# Side-chain replacements in a nanobody designed against an F420-dependent oxidoreductase

The target was a TIGR03618 family F420-dependent PPOX class oxidoreductase from Actinomycetes.

Target sequence: MTAATTDATTTDTATPDDGPRPLAETLDEAYLSFWREYHLCTLTTLRPDGTPHVVPVGVTFDPDTGIARVITGRDSRKARNVRAAGPAGARAAVCQTDRKRWATLEGTAFLRDDPASVADAERRYAERYRPPSANPDRVVIEIHVTRTLGRA

The binder was a 125-residue nanobody, numbered sequentially rather than by an antibody scheme.

Starting sequence: DVQLVESGGGLVQPGGSLRLSCAASGFTSSIWAMGWFRQAPGKEREFIGAIGLISGTVYYAISERGRFTISRDNSKNTLYLQMNSLRPEDTAVYYCAADVPGDDDDDDGPLFKYWGQGTLVTVSS

Predicted structure:
Amino acid sequence: MTAATTDATTTDTATPDDGPRPLAETLDEAYLSFWREYHLCTLTTLRPDGTPHVVPVGVTFDPDTGIARVITGRDSRKARNVRAAGPAGARAAVCQTDRKRWATLEGTAFLRDDPASVADAERRYAERYRPPSANPDRVVIEIHVTRTLGRA
Amino acid sequence: DVQLVESGGGLVQPGGSLRLSCAASGFTSSIWAMGWFRQAPGKEREFIGAIGLISGTVYYAISERGRFTISRDNSKNTLYLQMNSLRPEDTAVYYCAADVPGDDDDDDGPLFKYWGQGTLVTVSS
């Protein structure tokens, strides 16, 4: 209770400021702007046998929630790779390049197929790329970003 | 053959307005989406917004600040871009883009397939 308890109390009072911060507050504007620009991206997922699958995709990144989204058909290889990883989620990465500029978002991917999540992802896609075609089998790969790399 | 032809570009003073048109022709399938882009000298092509022609919904780039309005002629495959409060930094070649049904997001990626040759807009102080 003496000095150590007082020090622990001081550490406890830092709790209001210890909460996680949105990526929007830790990433510079050039990096965030690069993710808003019109760029084709790649998505890397792992097949059940551990081999990489890399294909072109559209990506929308929400730095306030730390979620990157990829829309796809429910039976696509990328969707099946994420589904196969189970409820703990799939390792995944998305990357975009523009000459010397590049950015990678790495994280854990989960599949969402509820209508609200799909509609939200489609709206975000249309705000970056184009209105997506009608697809009743559309699902969303949500990548919960844990690491950012690159130079915008 | 498929053509997208932009028109309405030209020289305009800062603060002025301009309306661009994009006429689509030669498509054997119904166009399901159209969009506007611009590219300033030395810069990357920038998305402005798009319209889904089935739903009629207009989408604007997140960076867009409400000075531009996308509309279409419902009886024709003609897309419009109304630009107001123009600034010198709006000087660019403006491009129309379109897509048709039959392509899959899994196969084609997110990018528009058909593009016009562009129309130059110059905002001169």

The site on the target comprised a largely hydrophobic patch (Tyr38, Leu40, Val57, Gly58, Tyr125 and Tyr129), the helix spanning Arg123 to Tyr129, and the following loop, Arg130 to Ser133. All structures and binding changes described here were computed, not measured. Each candidate was made from the template, meaning the best design up to that point, and compared with it.

## P110V

Binder Pro110, in CDR3, sat against target Leu40, Val57, Gly58, Tyr125 and Tyr129, and its backbone hydrogen-bonded to Arg130. In the model, P110V appeared to leave the binder far worse at binding. No reliable pose emerged. Valine is also small and nonpolar, so the loss of proline's ring and backbone constraint probably mattered.

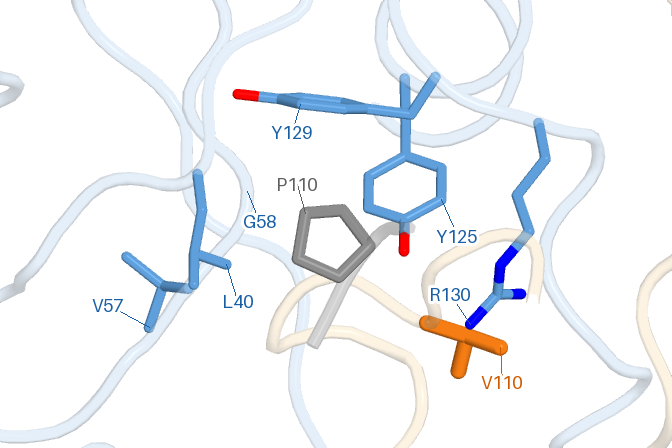
P110V is overlaid on the template pose near target Leu40, Val57 and Tyr129, with the old side chain gray, the new one orange and target residues blue. Each close-up shows one of several predicted models, with close polar atoms joined by dashes; only those that persist from model to model count as bonds in the text.

## Y59E

Binder Tyr59, in CDR2, contacted target Arg123, Ala126 and Pro131. Adding Y59E was predicted to make binding much weaker. The candidate could not be placed with confidence; glutamate presumably could not reproduce the ring's packing against alanine and proline.

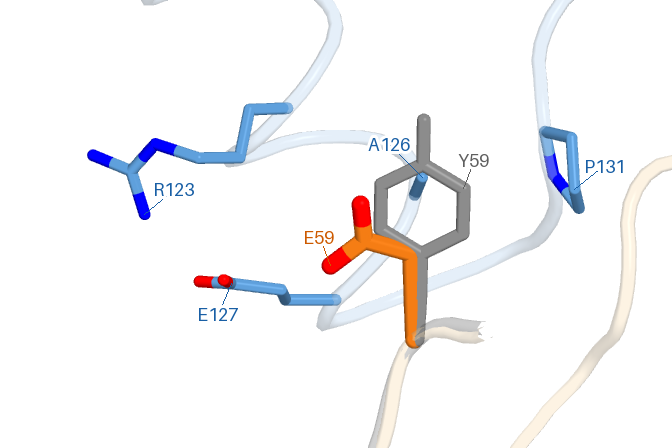
Y59E is overlaid on the template pose beside target Arg123, Ala126, Glu127 and Pro131.

## P110D

This replacement put a carboxylate where binder Pro110 met the target's hydrophobic patch. The P110D candidate performed far worse than the template in the prediction. Its binding mode was unresolved, and burying a charge may have compounded the loss of the ring.

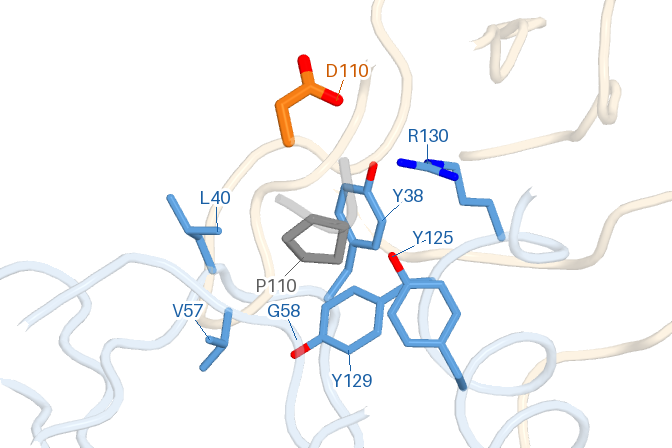
P110D is superimposed on the template pose near target Leu40, Val57 and Tyr129.

## F112I

Binder Phe112, in CDR3, lay against target Arg130 and made a backbone hydrogen bond to Tyr38. As modelled, F112I left the binder much poorer at binding. Ile112 still touched Arg130, but the bond to Tyr38 was gone. Binder Trp32 traded its contact with target Arg130 for one with Ala134 and a hydrogen bond to the Pro132 backbone. Binder Glu44 lost its salt bridge with target Arg101 and its proximity to Glu37. The β-branched isoleucine may have unseated CDR3.

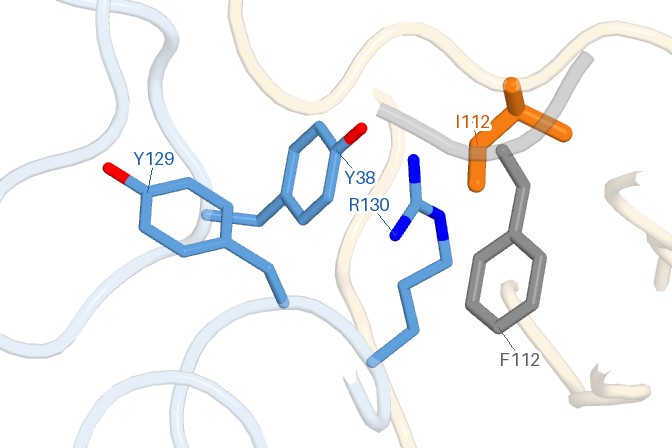
F112I is shown with target Tyr38, Tyr129 and Arg130.

## P110N

Here a neutral amide replaced binder Pro110, which had contacted target Leu40, Val57 and their neighbors. P110N was expected to weaken binding greatly. No dependable pose was obtained; asparagine probably supplied neither the rigidity nor the nonpolar surface of proline.

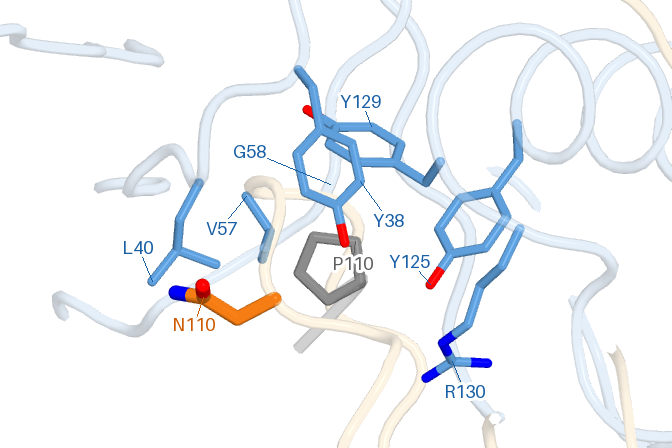
P110N is overlaid on the template pose near target Leu40, Tyr125 and Tyr129.

## D103N

Binder Asp103, in a run of CDR3 aspartates, had no persistent target contact. The D103N candidate was predicted to outperform the template and became the new template. Asn103 also made no lasting contact, while binder Glu44 lost both its like-charge approach to target Glu37 and its salt bridge with Arg101. These contacts did not clearly explain the gain, although reduced repulsion within the acidic loop was a possibility.

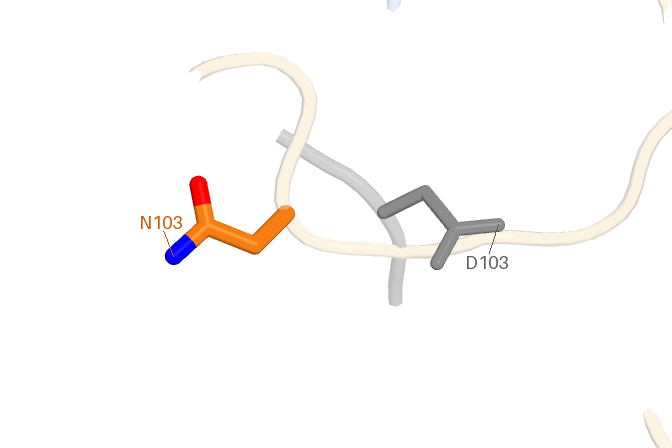
D103N is shown with no target residue near enough to be drawn.

## P110D on the D103N template

Aspartate again replaced binder Pro110, which still occupied the hydrophobic patch and bonded to target Arg130. In the model, P110D appeared to make the binder far worse at engaging the target. The pose was again uncertain, suggesting that removing a charge elsewhere in CDR3 could not offset the loss of proline.

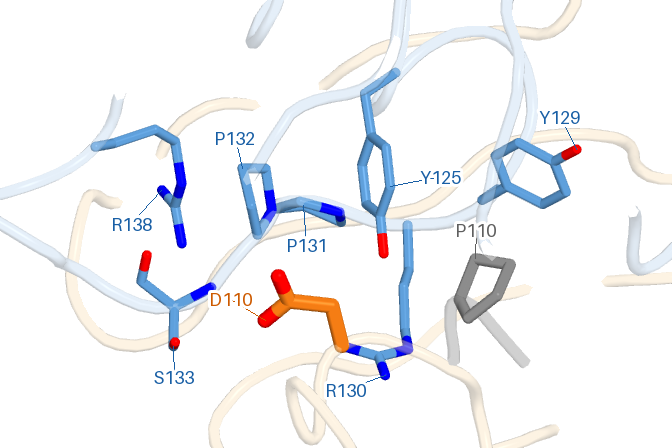
P110D is overlaid on the template pose with target Tyr125, Tyr129, Arg130 and Pro131.

## W32Y

Binder Trp32, in CDR1, lay along target Arg130, Pro131, Pro132 and Ser133. Introducing W32Y was predicted to make binding much weaker. No well-defined complex resulted. Tyrosine's smaller ring may have covered too little of this proline-rich loop.

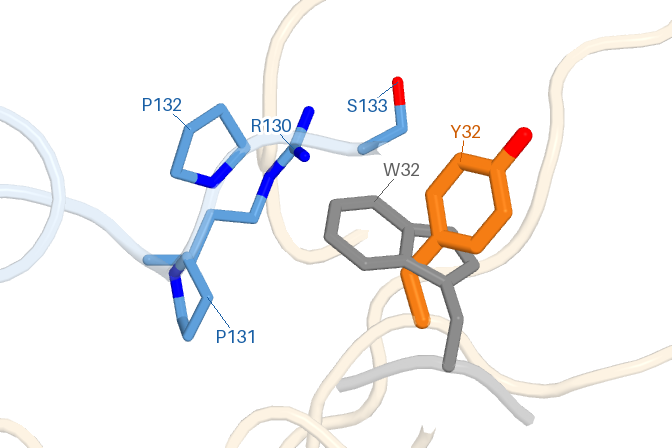
W32Y is superimposed on the template pose along target Arg130 to Ser133.

## F112W

This replacement enlarged binder Phe112, the partner of target Tyr38 and Arg130. The F112W candidate's computed performance fell far below the template's. Trp112 touched Arg130 and Pro131 and hydrogen-bonded to the Tyr129 backbone, but the bond to Tyr38 disappeared. Binder Leu111 and Trp115 also lost contact with Tyr38, and the backbone bond to target Arg130 passed from binder Pro110 to Leu111. Both replacements at position 112 thus broke the Tyr38 bond, a plausible shared cause.

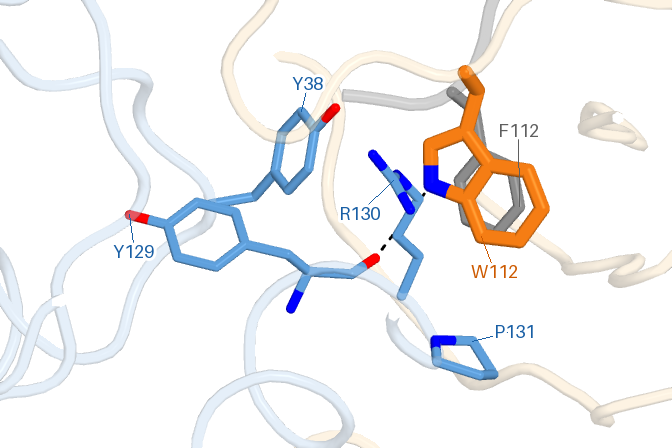
F112W is shown with target Tyr38, Tyr129, Arg130 and Pro131.

## Y59W

In this template, binder Tyr59 rested on target Ala126 and Pro131. As modelled, Y59W left the binder far less able to bind. The candidate had no trustworthy pose. Together with Y59E, this suggested a need for an aromatic ring of about tyrosine's size.

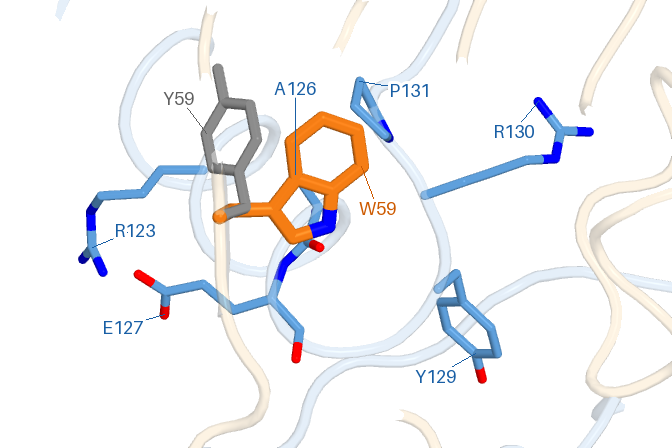
Y59W is overlaid on the template pose beside target Arg123, Ala126 and Pro131.

## W32F

Phenylalanine replaced binder Trp32 where it met target Arg130 to Ser133. W32F was expected to weaken binding sharply. Placement was unreliable, as with tyrosine, which pointed to a need for the broad indole surface beyond aromaticity alone.

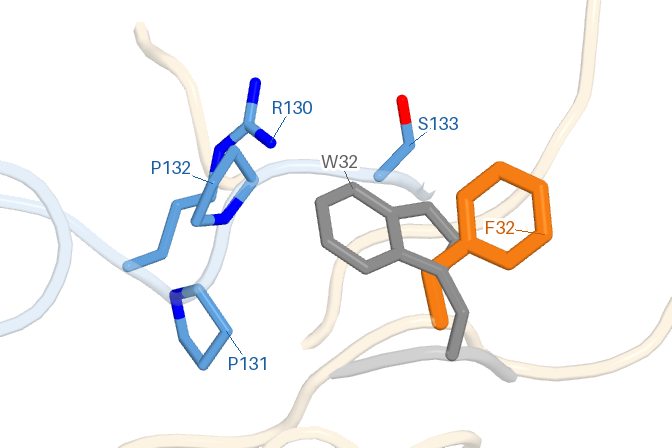
W32F is overlaid on the template pose along target Arg130 to Ser133.

## D104S

Binder Asp104, in CDR3, made no stable contact with the target. The D104S candidate was predicted to perform far worse than the template. It yielded no credible pose, and the contacts offered no explanation.

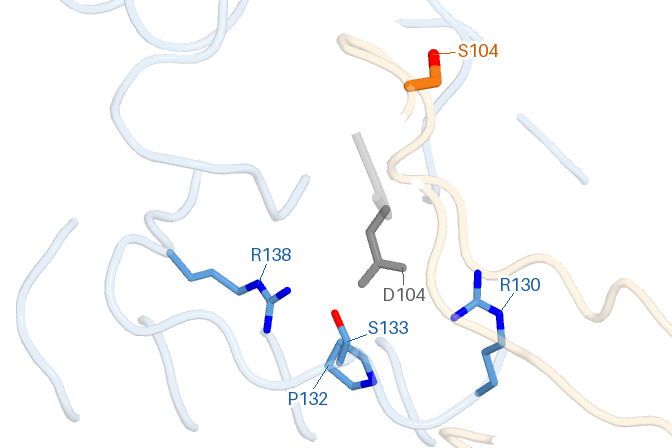
D104S is superimposed on the template pose near target Arg130, Pro132, Ser133 and Arg138.

## D104T

Threonine was next placed at binder Asp104, which lacked a consistent target partner. In the model, D104T appeared to leave the binder much worse at binding. This pose was also unresolved. Since both hydroxyl residues fared poorly, the carboxylate may have shaped CDR3 or attracted target arginines at a distance.

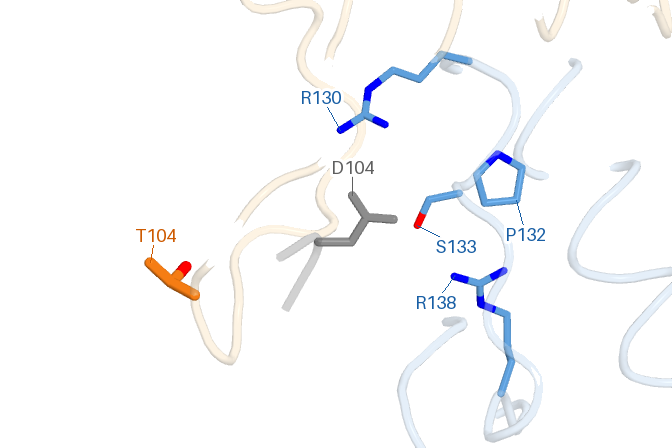
D104T is overlaid on the template pose near target Arg130, Pro132, Ser133 and Arg138.

## P110F

An aromatic residue replaced binder Pro110 against target Leu40, Tyr125, Tyr129 and the rest of the patch. Adding P110F was predicted to make binding far weaker. The binder could not be positioned reliably; extra hydrophobic surface apparently did not substitute for the compact ring.

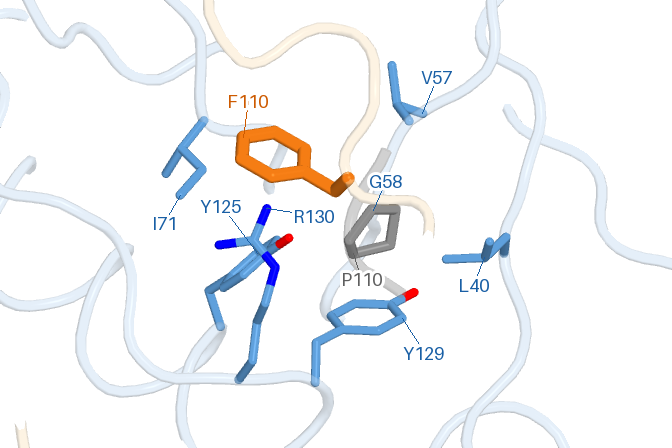
P110F is shown with target Leu40, Val57, Ile71, Tyr125 and Tyr129.

## P110L

Leucine put a flexible aliphatic chain where binder Pro110 touched the same patch. The P110L candidate fared far worse than the template in the prediction. Like every other replacement here, it gave no secure pose, implying a requirement for proline's shape and backbone geometry.

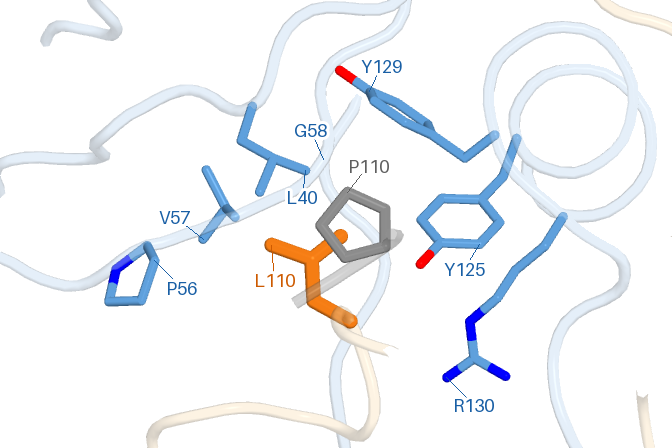
P110L is shown with target Leu40, Pro56, Val57, Tyr125 and Tyr129.

## G52D

Binder Gly52, in CDR2, only grazed target Pro131. As modelled, G52D left the binder better at binding, and it joined D103N in the template. Asp52 settled against Pro131 without forming a salt bridge, so the benefit probably came from filling space beside the target loop.

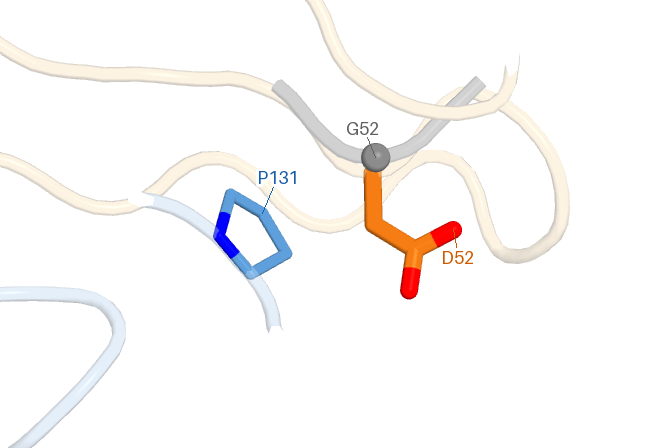
G52D is shown with target Pro131.

## G109Y

Binder Gly109, in CDR3, made a backbone hydrogen bond to target Arg130. Adding G109Y was predicted to tighten binding, and the replacement was retained. Tyr109 kept that bond and reached target Leu40, while binder Asp106 lost a salt bridge with target Lys78. The added nonpolar contact likely outweighed that loss.

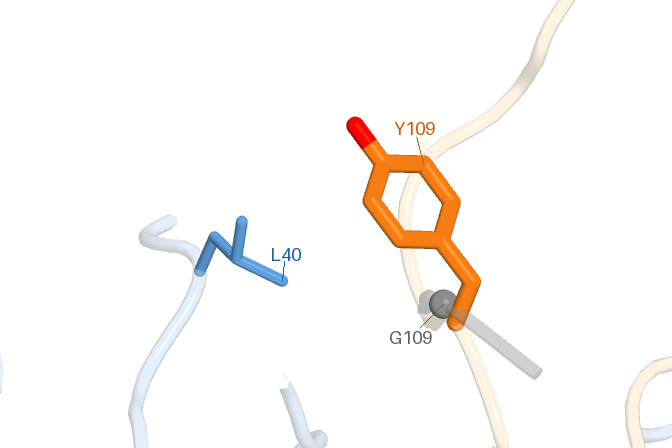
G109Y is shown with target Leu40.

## The design carrying G52D, D103N and G109Y

The best design combined G52D, D103N and G109Y. It was predicted to bind far better than the starting design, and its interface was modelled with confidence.

Final sequence: DVQLVESGGGLVQPGGSLRLSCAASGFTSSIWAMGWFRQAPGKEREFIGAIDLISGTVYYAISERGRFTISRDNSKNTLYLQMNSLRPEDTAVYYCAADVPGNDDDDDYPLFKYWGQGTLVTVSS

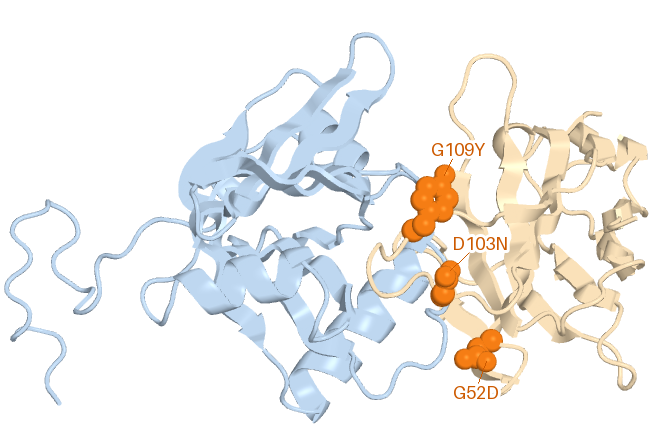
The final complex is shown with the target pale blue, the binder pale orange and the side chains that differ from the start as orange spheres.

The predictions favored a CDR3 that covered the target's hydrophobic patch with Tyr109, Pro110 and Leu111, with Phe112 keeping its backbone bond to target Tyr38. Along the target's Arg130 to Ser133 loop, they favored binder tryptophan at 32, tyrosine at 59 and aspartate over glycine at 52. Other modelled contacts were not tested by replacement: binder Phe37, Phe47 and Trp115 surrounded target Tyr38, and binder Asp99 formed a salt bridge with target Arg130.

The predictions argued against replacing binder Pro110, shrinking Trp32, or exchanging Tyr59 or Phe112 for larger or nonaromatic residues. They preferred asparagine at 103 but aspartate at 104, so the absence of a target contact did not make a loop charge dispensable. At the interface itself, predicted binding improved where a side chain replaced glycine and reached adjacent nonpolar surface, with the existing proline and aromatic residues left in place.